Researcher: The target is the AraC effector-binding domain-containing protein from the Bacillus cereus group.

Target sequence: MNYHVSLKEIPERNVASVRKVIPSYNCEGDLWSILMQEINVKNISIANPSYSIAVFHDQEYKGNDVDVEIQLHILGEHENTKDVYFKKIERSHVASITVNGSYEQMTDVNEAAAIWIEAEGYELTGSMFNIYHVSPAMESDPNKWVTEVCYPIK

Starting antibody Fv, with heavy (HC) and light (LC) chains each numbered sequentially: VH: QVQLVESGGGVVQPGRSLRLSCAASGFTLSDYLMHWVRQAPGKGLEWVAVIYASEDRTSYIESVKGRFTISRDNSKNTLYLQMNSLRVEDTAVYYCALLISLPFLSIANWGQGTLVTVSS VL: DVVMTQSPLSLAVTLGQPASISCRSTQSLVRSLGYIMLNWFQQRPGQSPRRLIYKASNRDSGVPDRFSGSESGTDFTLKISRVEAEDVGLYYCMQSRQLPYTFGQGTKVEIK

The two are predicted to dock like this:
Amino acid sequence: MNYHVSLKEIPERNVASVRKVIPSYNCEGDLWSILMQEINVKNISIANPSYSIAVFHDQEYKGNDVDVEIQLHILGEHENTKDVYFKKIERSHVASITVNGSYEQMTDVNEAAAIWIEAEGYELTGSMFNIYHVSPAMESDPNKWVTEVCYPIK
Amino acid sequence: QVQLVESGGGVVQPGRSLRLSCAASGFTLSDYLMHWVRQAPGKGLEWVAVIYASEDRTSYIESVKGRFTISRDNSKNTLYLQMNSLRVEDTAVYYCALLISLPFLSIANWGQGTLVTVSS
Amino acid sequence: DVVMTQSPLSLAVTLGQPASISCRSTQSLVRSLGYIMLNWFQQRPGQSPRRLIYKASNRDSGVPDRFSGSESGTDFTLKISRVEAEDVGLYYCMQSRQLPYTFGQGTKVEIK
Repeated sequence: MNYHVSLKEIPERNVASVRKVIPSYNCEGDLWSILMQEINVKNISIANPSYSIAVFHDQEYKGNDVDVEIQLHILGEHENTKDVYFKKIERSHVASITVNGSYEQMTDVNEAAAIWIEAEGYELTGSMFNIYHVSPAMESDPNKWVTEVCYPIK
Repeated sequence: QVQLVESGGGVVQPGRSLRLSCAASGFTLSDYLMHWVRQAPGKGLEWVAVIYASEDRTSYIESVKGRFTISRDNSKNTLYLQMNSLRVEDTAVYYCALLISLPFLSIANWGQGTLVTVSS
Repeated sequence: DVVMTQSPLSLAVTLGQPASISCRSTQSLVRSLGYIMLNWFQQRPGQSPRRLIYKASNRDSGVPDRFSGSESGTDFTLKISRVEAEDVGLYYCMQSRQLPYTFGQGTKVEIK
């Protein structure tokens, strides 16, 4: 196995969220644009530590029409809009893989995680999600991207 | 390419012991759940035992608990089934199996089987 | 233990006609994410088992599309839309929801 799996807890947090069915995973940036526009208009404070998270709600890989939710860890209570929802995310136990480099690795990462989870006797309990630590918005060199891929388990 | 090859079957008397081996190639055996499944002549399939990636974790069907031990030797990439206090009812073809039914990974590989005959 | 009951136990089918095999579980096979842990295996004469269907309805790699699986609650069905000579053999359902894994009794498919 080429990836190291760690067990972690991801804390309870308040988030601003945008969830839509989008044409492909490459369209995730459109969701971030919607979210960041609302953050700026309402002058919403981003929490520390700052998490930029994508949740992939489809139970299997799809080539198109993918159900993606993006979340940003924020402070305070806010009213929902047409496209942006404010909610509390519960604490979760996850199997986590830190991926260095391009997103082309994600099929291999998902496979390694699933094998490990089954082989260790855990059960998936929720949608997988990415925590973006170093993203294309921060860094133009794909070799320097850092993504934490999380799988809720019990 | 994934391959599983069982060996160690034979004819033995009740009360005796046998050790089955399953040589794995094309993958690292210690990364996966591994199973033994048996089939009595003219009968259906019966799951027997599993070993987890953690060697301390095993599970067995009730009829073989205390008599059979599943184990592996990671340096030889080989799975074992130690069968003690054999009974006539243990007569079967024994298969080792890699069985994965995950959202994005489906693997089902069986060995060719090895026959264990327990008779007086 | 989860008991899996297959019906019929024997099935004689005319070449090119459909075949249907039923399997019933005494318990739900659904995992936390809604995955249904039901598998179908084929065992041709003198051969090791081969998986046809996993998660109740997903065809395994290399399995012809004449094979399909479906479910309703704890009832499961394997269908062969047009039986071919190579489909002769034994068919088993197996639950992998919980240990011990358990198989149905098997269904023998023959050409009449």

Modeller: All structures and outcomes here come from computation, not from experiment.

Researcher: The first round is HC Y52W in CDR-H2, where the tyrosine rests against target E120 and G121. Does it make the association less stable?

Modeller: Yes, the predicted association is less stable, so the starting design remains the current lead. The variant has no reliable modelled placement, so I can only guess that the larger ring fits this turn poorly.

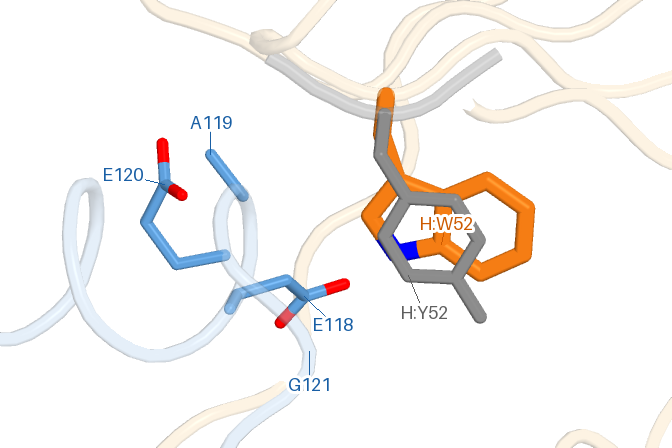
HC Y52W beside target E118 to G121, with the old side chain gray, the new one orange and target residues blue. These views use one predicted model apiece and draw its polar contacts as dashes; some don't hold up in repeat predictions, and the text doesn't count them.

Researcher: HC Y32 in CDR-H1 touches target I115. Is binding increased, decreased or unchanged with Y32R?

Modeller: Decreased, by prediction, and the tyrosine stays. The binding geometry is again uncertain, though a charged side chain may be a poor partner for isoleucine.

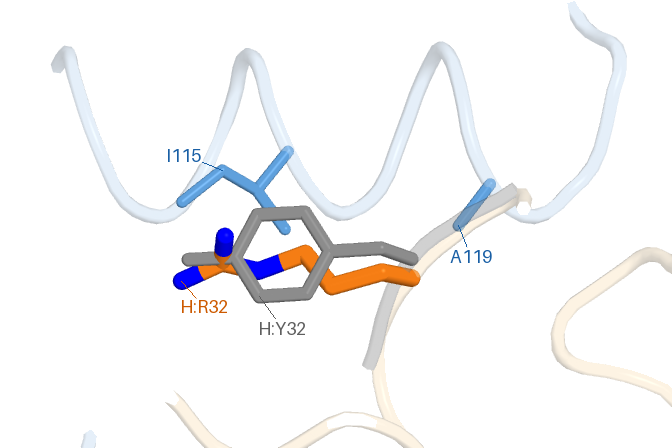
HC Y32R with target I115 and A119.

Researcher: HC R57 in CDR-H2 hydrogen-bonds to the backbone of target E120. Give me a call on R57T: keep, cut or indifferent?

Modeller: Cut; predicted binding worsens. There is no trustworthy structure to read, but threonine is probably too short to make that bond.

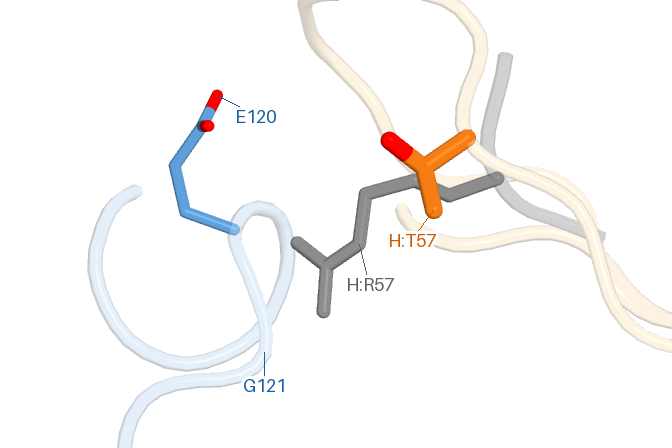
HC R57T with target E120 and G121.

Researcher: HC L102 in CDR-H3 lies against target A114 and E118. Is binding preserved with L102F?

Modeller: Preserved and improved in the prediction, making this the current lead. Phenylalanine contacts target A114, I117 and L124, although LC Y35 loses touch with target Q59. The ring likely fills more of the hydrophobic patch between helix and loop.

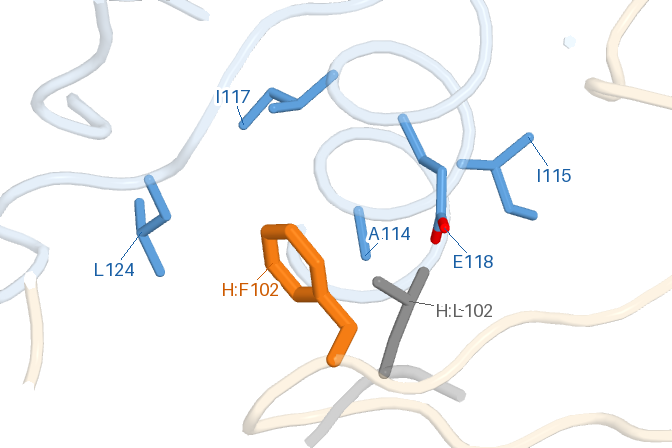
HC L102F with target A114, I115, I117, E118 and L124.

Researcher: LC L33 in CDR-L1 sits along target L124, T125 and G126. Which way does L33Y shift affinity?

Modeller: Upward; predicted affinity rises, and the edit joins the current lead. Tyrosine retains those neighbours, has a backbone hydrogen bond to target Q59, and adds packing with Q59 and S127 plus a hydrogen bond to S127. A ring with a polar tip seems to suit these loops, even though LC S32 gives up target T125 and K154.

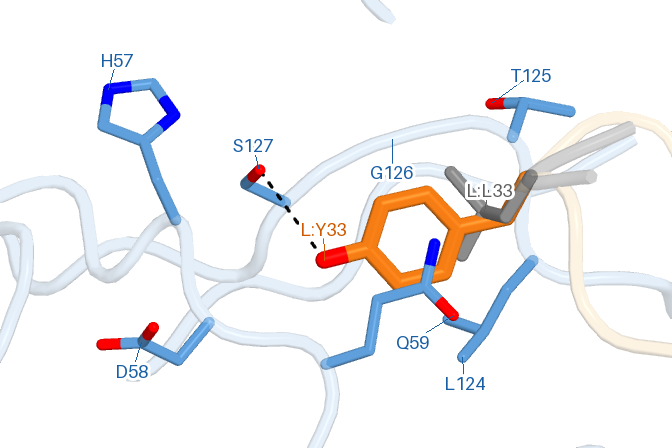
LC L33Y with target H57 to Q59 and L124 to S127.

Researcher: HC A53 in CDR-H2 touches target A119, and their backbones share a hydrogen bond. Will the target be bound less tightly after A53K?

Modeller: No, more tightly according to the model, so lysine is carried forward. It keeps the A119 interactions and extends to target W116 and E120. Its long carbon chain probably buries more surface. The charge may suit this acidic area, but no salt bridge appears.

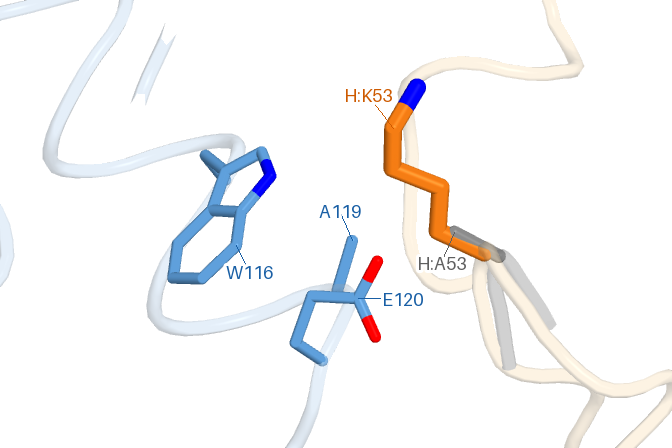
HC A53K with target W116, A119 and E120.

Researcher: HC P103 in CDR-H3 nestles against target Q59 and L124. Does P103N destabilize the association?

Modeller: Yes, the modelled association is far less stable, and proline stays. Asparagine only grazes those residues, and HC F104 loses target A114 and Y151. CDR-L1 gains some contacts and loses another. Proline likely supplies both a nonpolar surface and a loop shape that positions its neighbour.

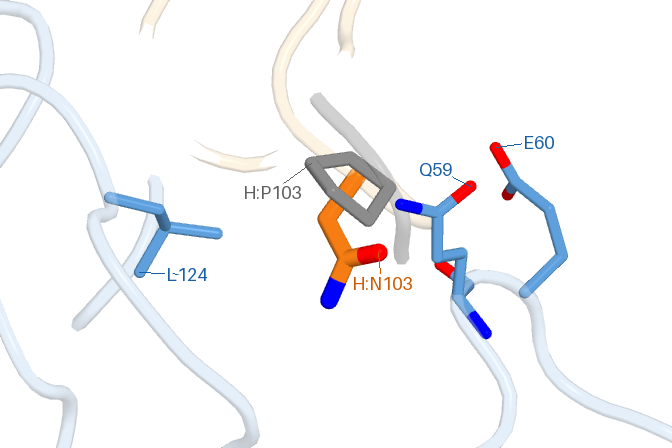
HC P103N with target Q59, E60 and L124.

Researcher: That neighbour, HC F104, contacts target N110, A114 and Y151. How would you classify the effect of F104W on binding?

Modeller: A predicted increase, and the edit enters the current lead. Tryptophan holds those contacts, reaches target L124 and hydrogen-bonds to the backbone of N110. The indole presumably helps by offering a broader face and an NH donor that phenylalanine lacks.

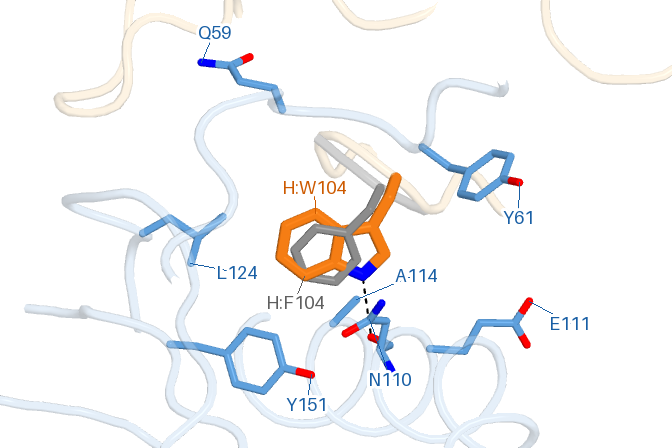
HC F104W with target Q59, Y61, N110, E111, A114, L124 and Y151.

Researcher: LC Y33 now spans target Q59 and L124 to S127, with hydrogen bonds to Q59 and S127. Keep, cut or indifferent on Y33N?

Modeller: Cut; computed binding is much worse. Asparagine touches only target L124 and T125, and those hydrogen bonds vanish. LC R31 also loses its salt bridge to target E118, while LC S32 and HC P103 let go of L124. Polarity alone apparently cannot replace the ring's reach.

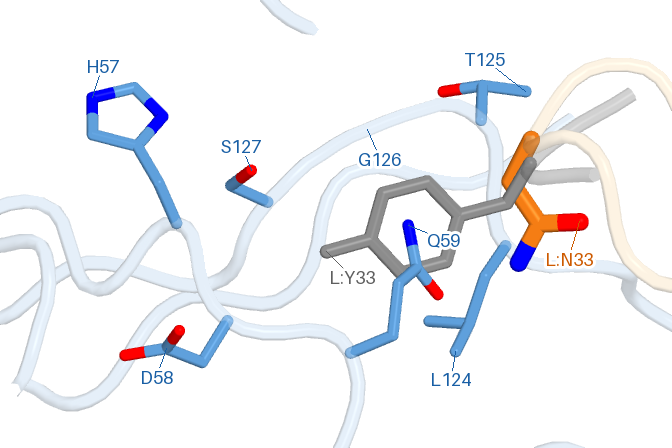
LC Y33N with target H57 to Q59 and L124 to S127.

Researcher: On the other chain, HC L33 in CDR-H1 leans against target E118 and A119. Does L33N preserve binding?

Modeller: No, predicted binding is greatly reduced, so leucine remains. Asparagine still touches A119 and hydrogen-bonds to the E118 backbone, but HC Y52 loses target E120 and G121, and HC K53 loses target W116. Leucine's nonpolar bulk may help seat CDR-H2, a role the new bond does not replace.

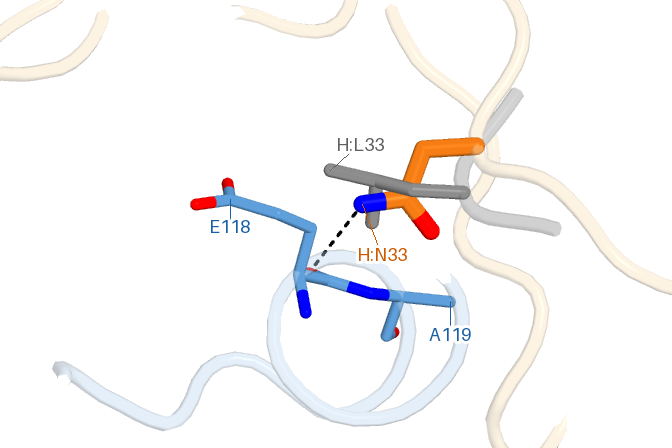
HC L33N with target E118 and A119.

Researcher: HC D31 in CDR-H1 touches target M1. In which direction does D31E move affinity?

Modeller: Neither; predicted affinity is about the same, and the current lead stands. Glutamate leaves M1 and just brushes target I115 and A119, suggesting that the M1 contact contributes little.

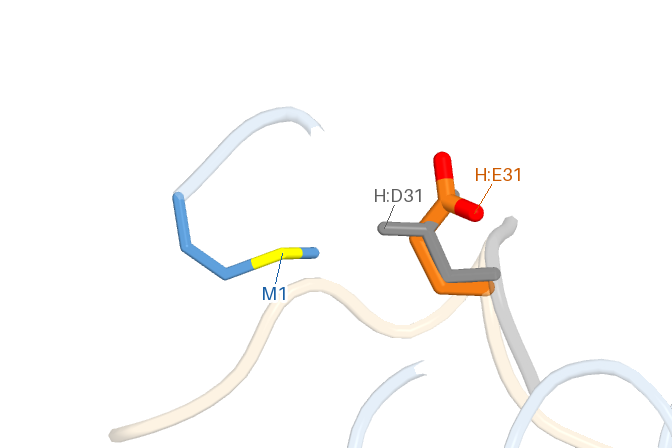
HC D31E with target M1.

Researcher: Back to HC L33, against target E118 and A119. Will L33F loosen the hold on the target?

Modeller: Yes, the modelled hold is much looser, and we retain leucine. Phenylalanine touches the same residues, while HC I100 in CDR-H3 loses target I115. That hardly explains so large a drop. Given the asparagine result, I infer that this site needs leucine's shape as well as its hydrophobicity.

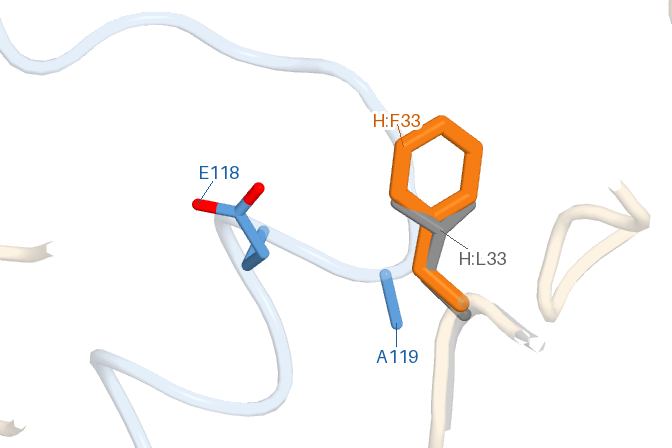
HC L33F with target E118 and A119.

Researcher: In the current lead, HC F102 covers target A114, I117, E118 and L124. Is the association less stable with F102I?

Modeller: Yes, it is predicted to be less stable, so the ring stays. Isoleucine reaches only A114 and L124, and the salt bridge from LC R31 to target E118 disappears. Like leucine, it seems too small to cover the patch.

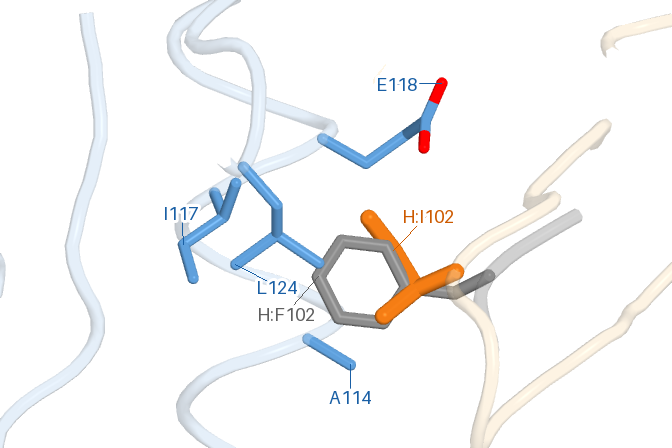
HC F102I with target A114, I117, E118 and L124.

Researcher: Returning to HC D31 beside target M1, does D31Q increase binding, decrease it or leave it unchanged?

Modeller: Predicted binding is essentially unchanged, and aspartate remains. Like glutamate, glutamine only skims target I115 and A119, so the negative charge looks dispensable here.

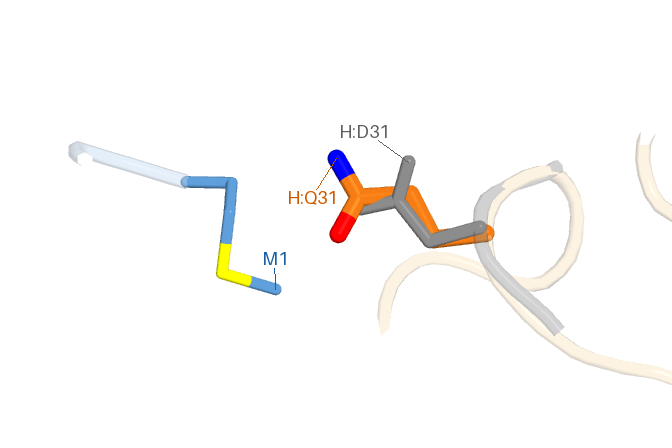
HC D31Q with target M1.

Researcher: What is your call on HC F102G, replacing the ring that meets target A114, I117, E118 and L124?

Modeller: Cut; predicted binding falls sharply. Glycine makes no lasting contact. HC P103 loses target Q59, HC W104 its bond to target N110, and HC L105 its contact with target A114. New contacts elsewhere, such as HC W104 with target M128, do not compensate. Removing the ring probably both empties the patch and loosens CDR-H3.

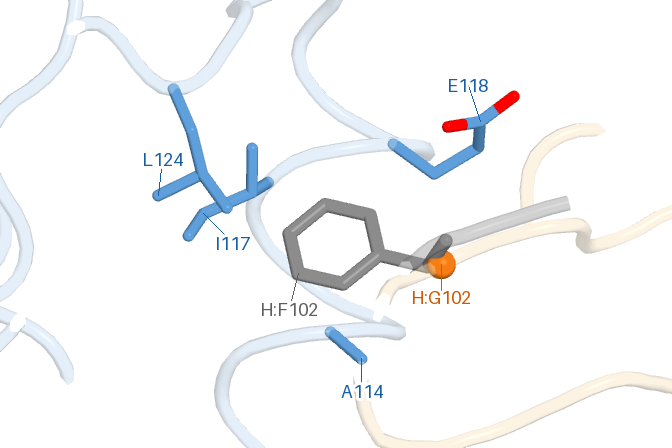
HC F102G with target A114, I117, E118 and L124.

Researcher: Which design is best overall?

Modeller: The one combining HC A53K, L102F and F104W with LC L33Y. It has a confidently modelled interface and is predicted to bind far better than the start.

Final sequence: VH: QVQLVESGGGVVQPGRSLRLSCAASGFTLSDYLMHWVRQAPGKGLEWVAVIYKSEDRTSYIESVKGRFTISRDNSKNTLYLQMNSLRVEDTAVYYCALLISFPWLSIANWGQGTLVTVSS VL: DVVMTQSPLSLAVTLGQPASISCRSTQSLVRSYGYIMLNWFQQRPGQSPRRLIYKASNRDSGVPDRFSGSESGTDFTLKISRVEAEDVGLYYCMQSRQLPYTFGQGTKVEIK

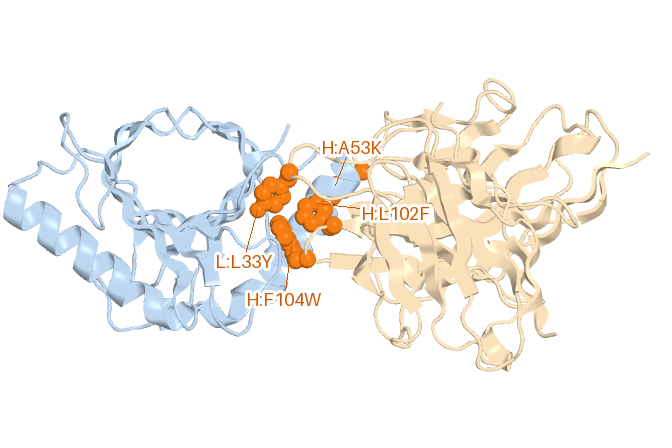
The whole final complex, with the target pale blue, the binder pale orange and side chains that differ from the start as orange spheres.

Researcher: What does this target want from a binder?

Modeller: The predictions favor broad coverage of the target's N110 to E120 helix and the loops around Q59 and L124. In CDR-H3, that means phenylalanine at HC 102, proline at HC 103 and tryptophan at HC 104. They favor tyrosine at LC 33 to span both loops, and a long side chain such as lysine at HC 53 to reach target W116 and E120.

They also favor keeping HC L33 and, with less structural support, HC Y32, Y52 and R57. HC 31 tolerates aspartate, glutamate or glutamine. In the model, LC R31, K55 and R97 pair with target E118, E60 and E123 respectively, though no edit tests them directly.

The predictions argue against shrinking HC 102, against asparagine at HC 33, HC 103 or LC 33, and against adding bulk indiscriminately, since larger rings fare worse at HC 33 and HC 52.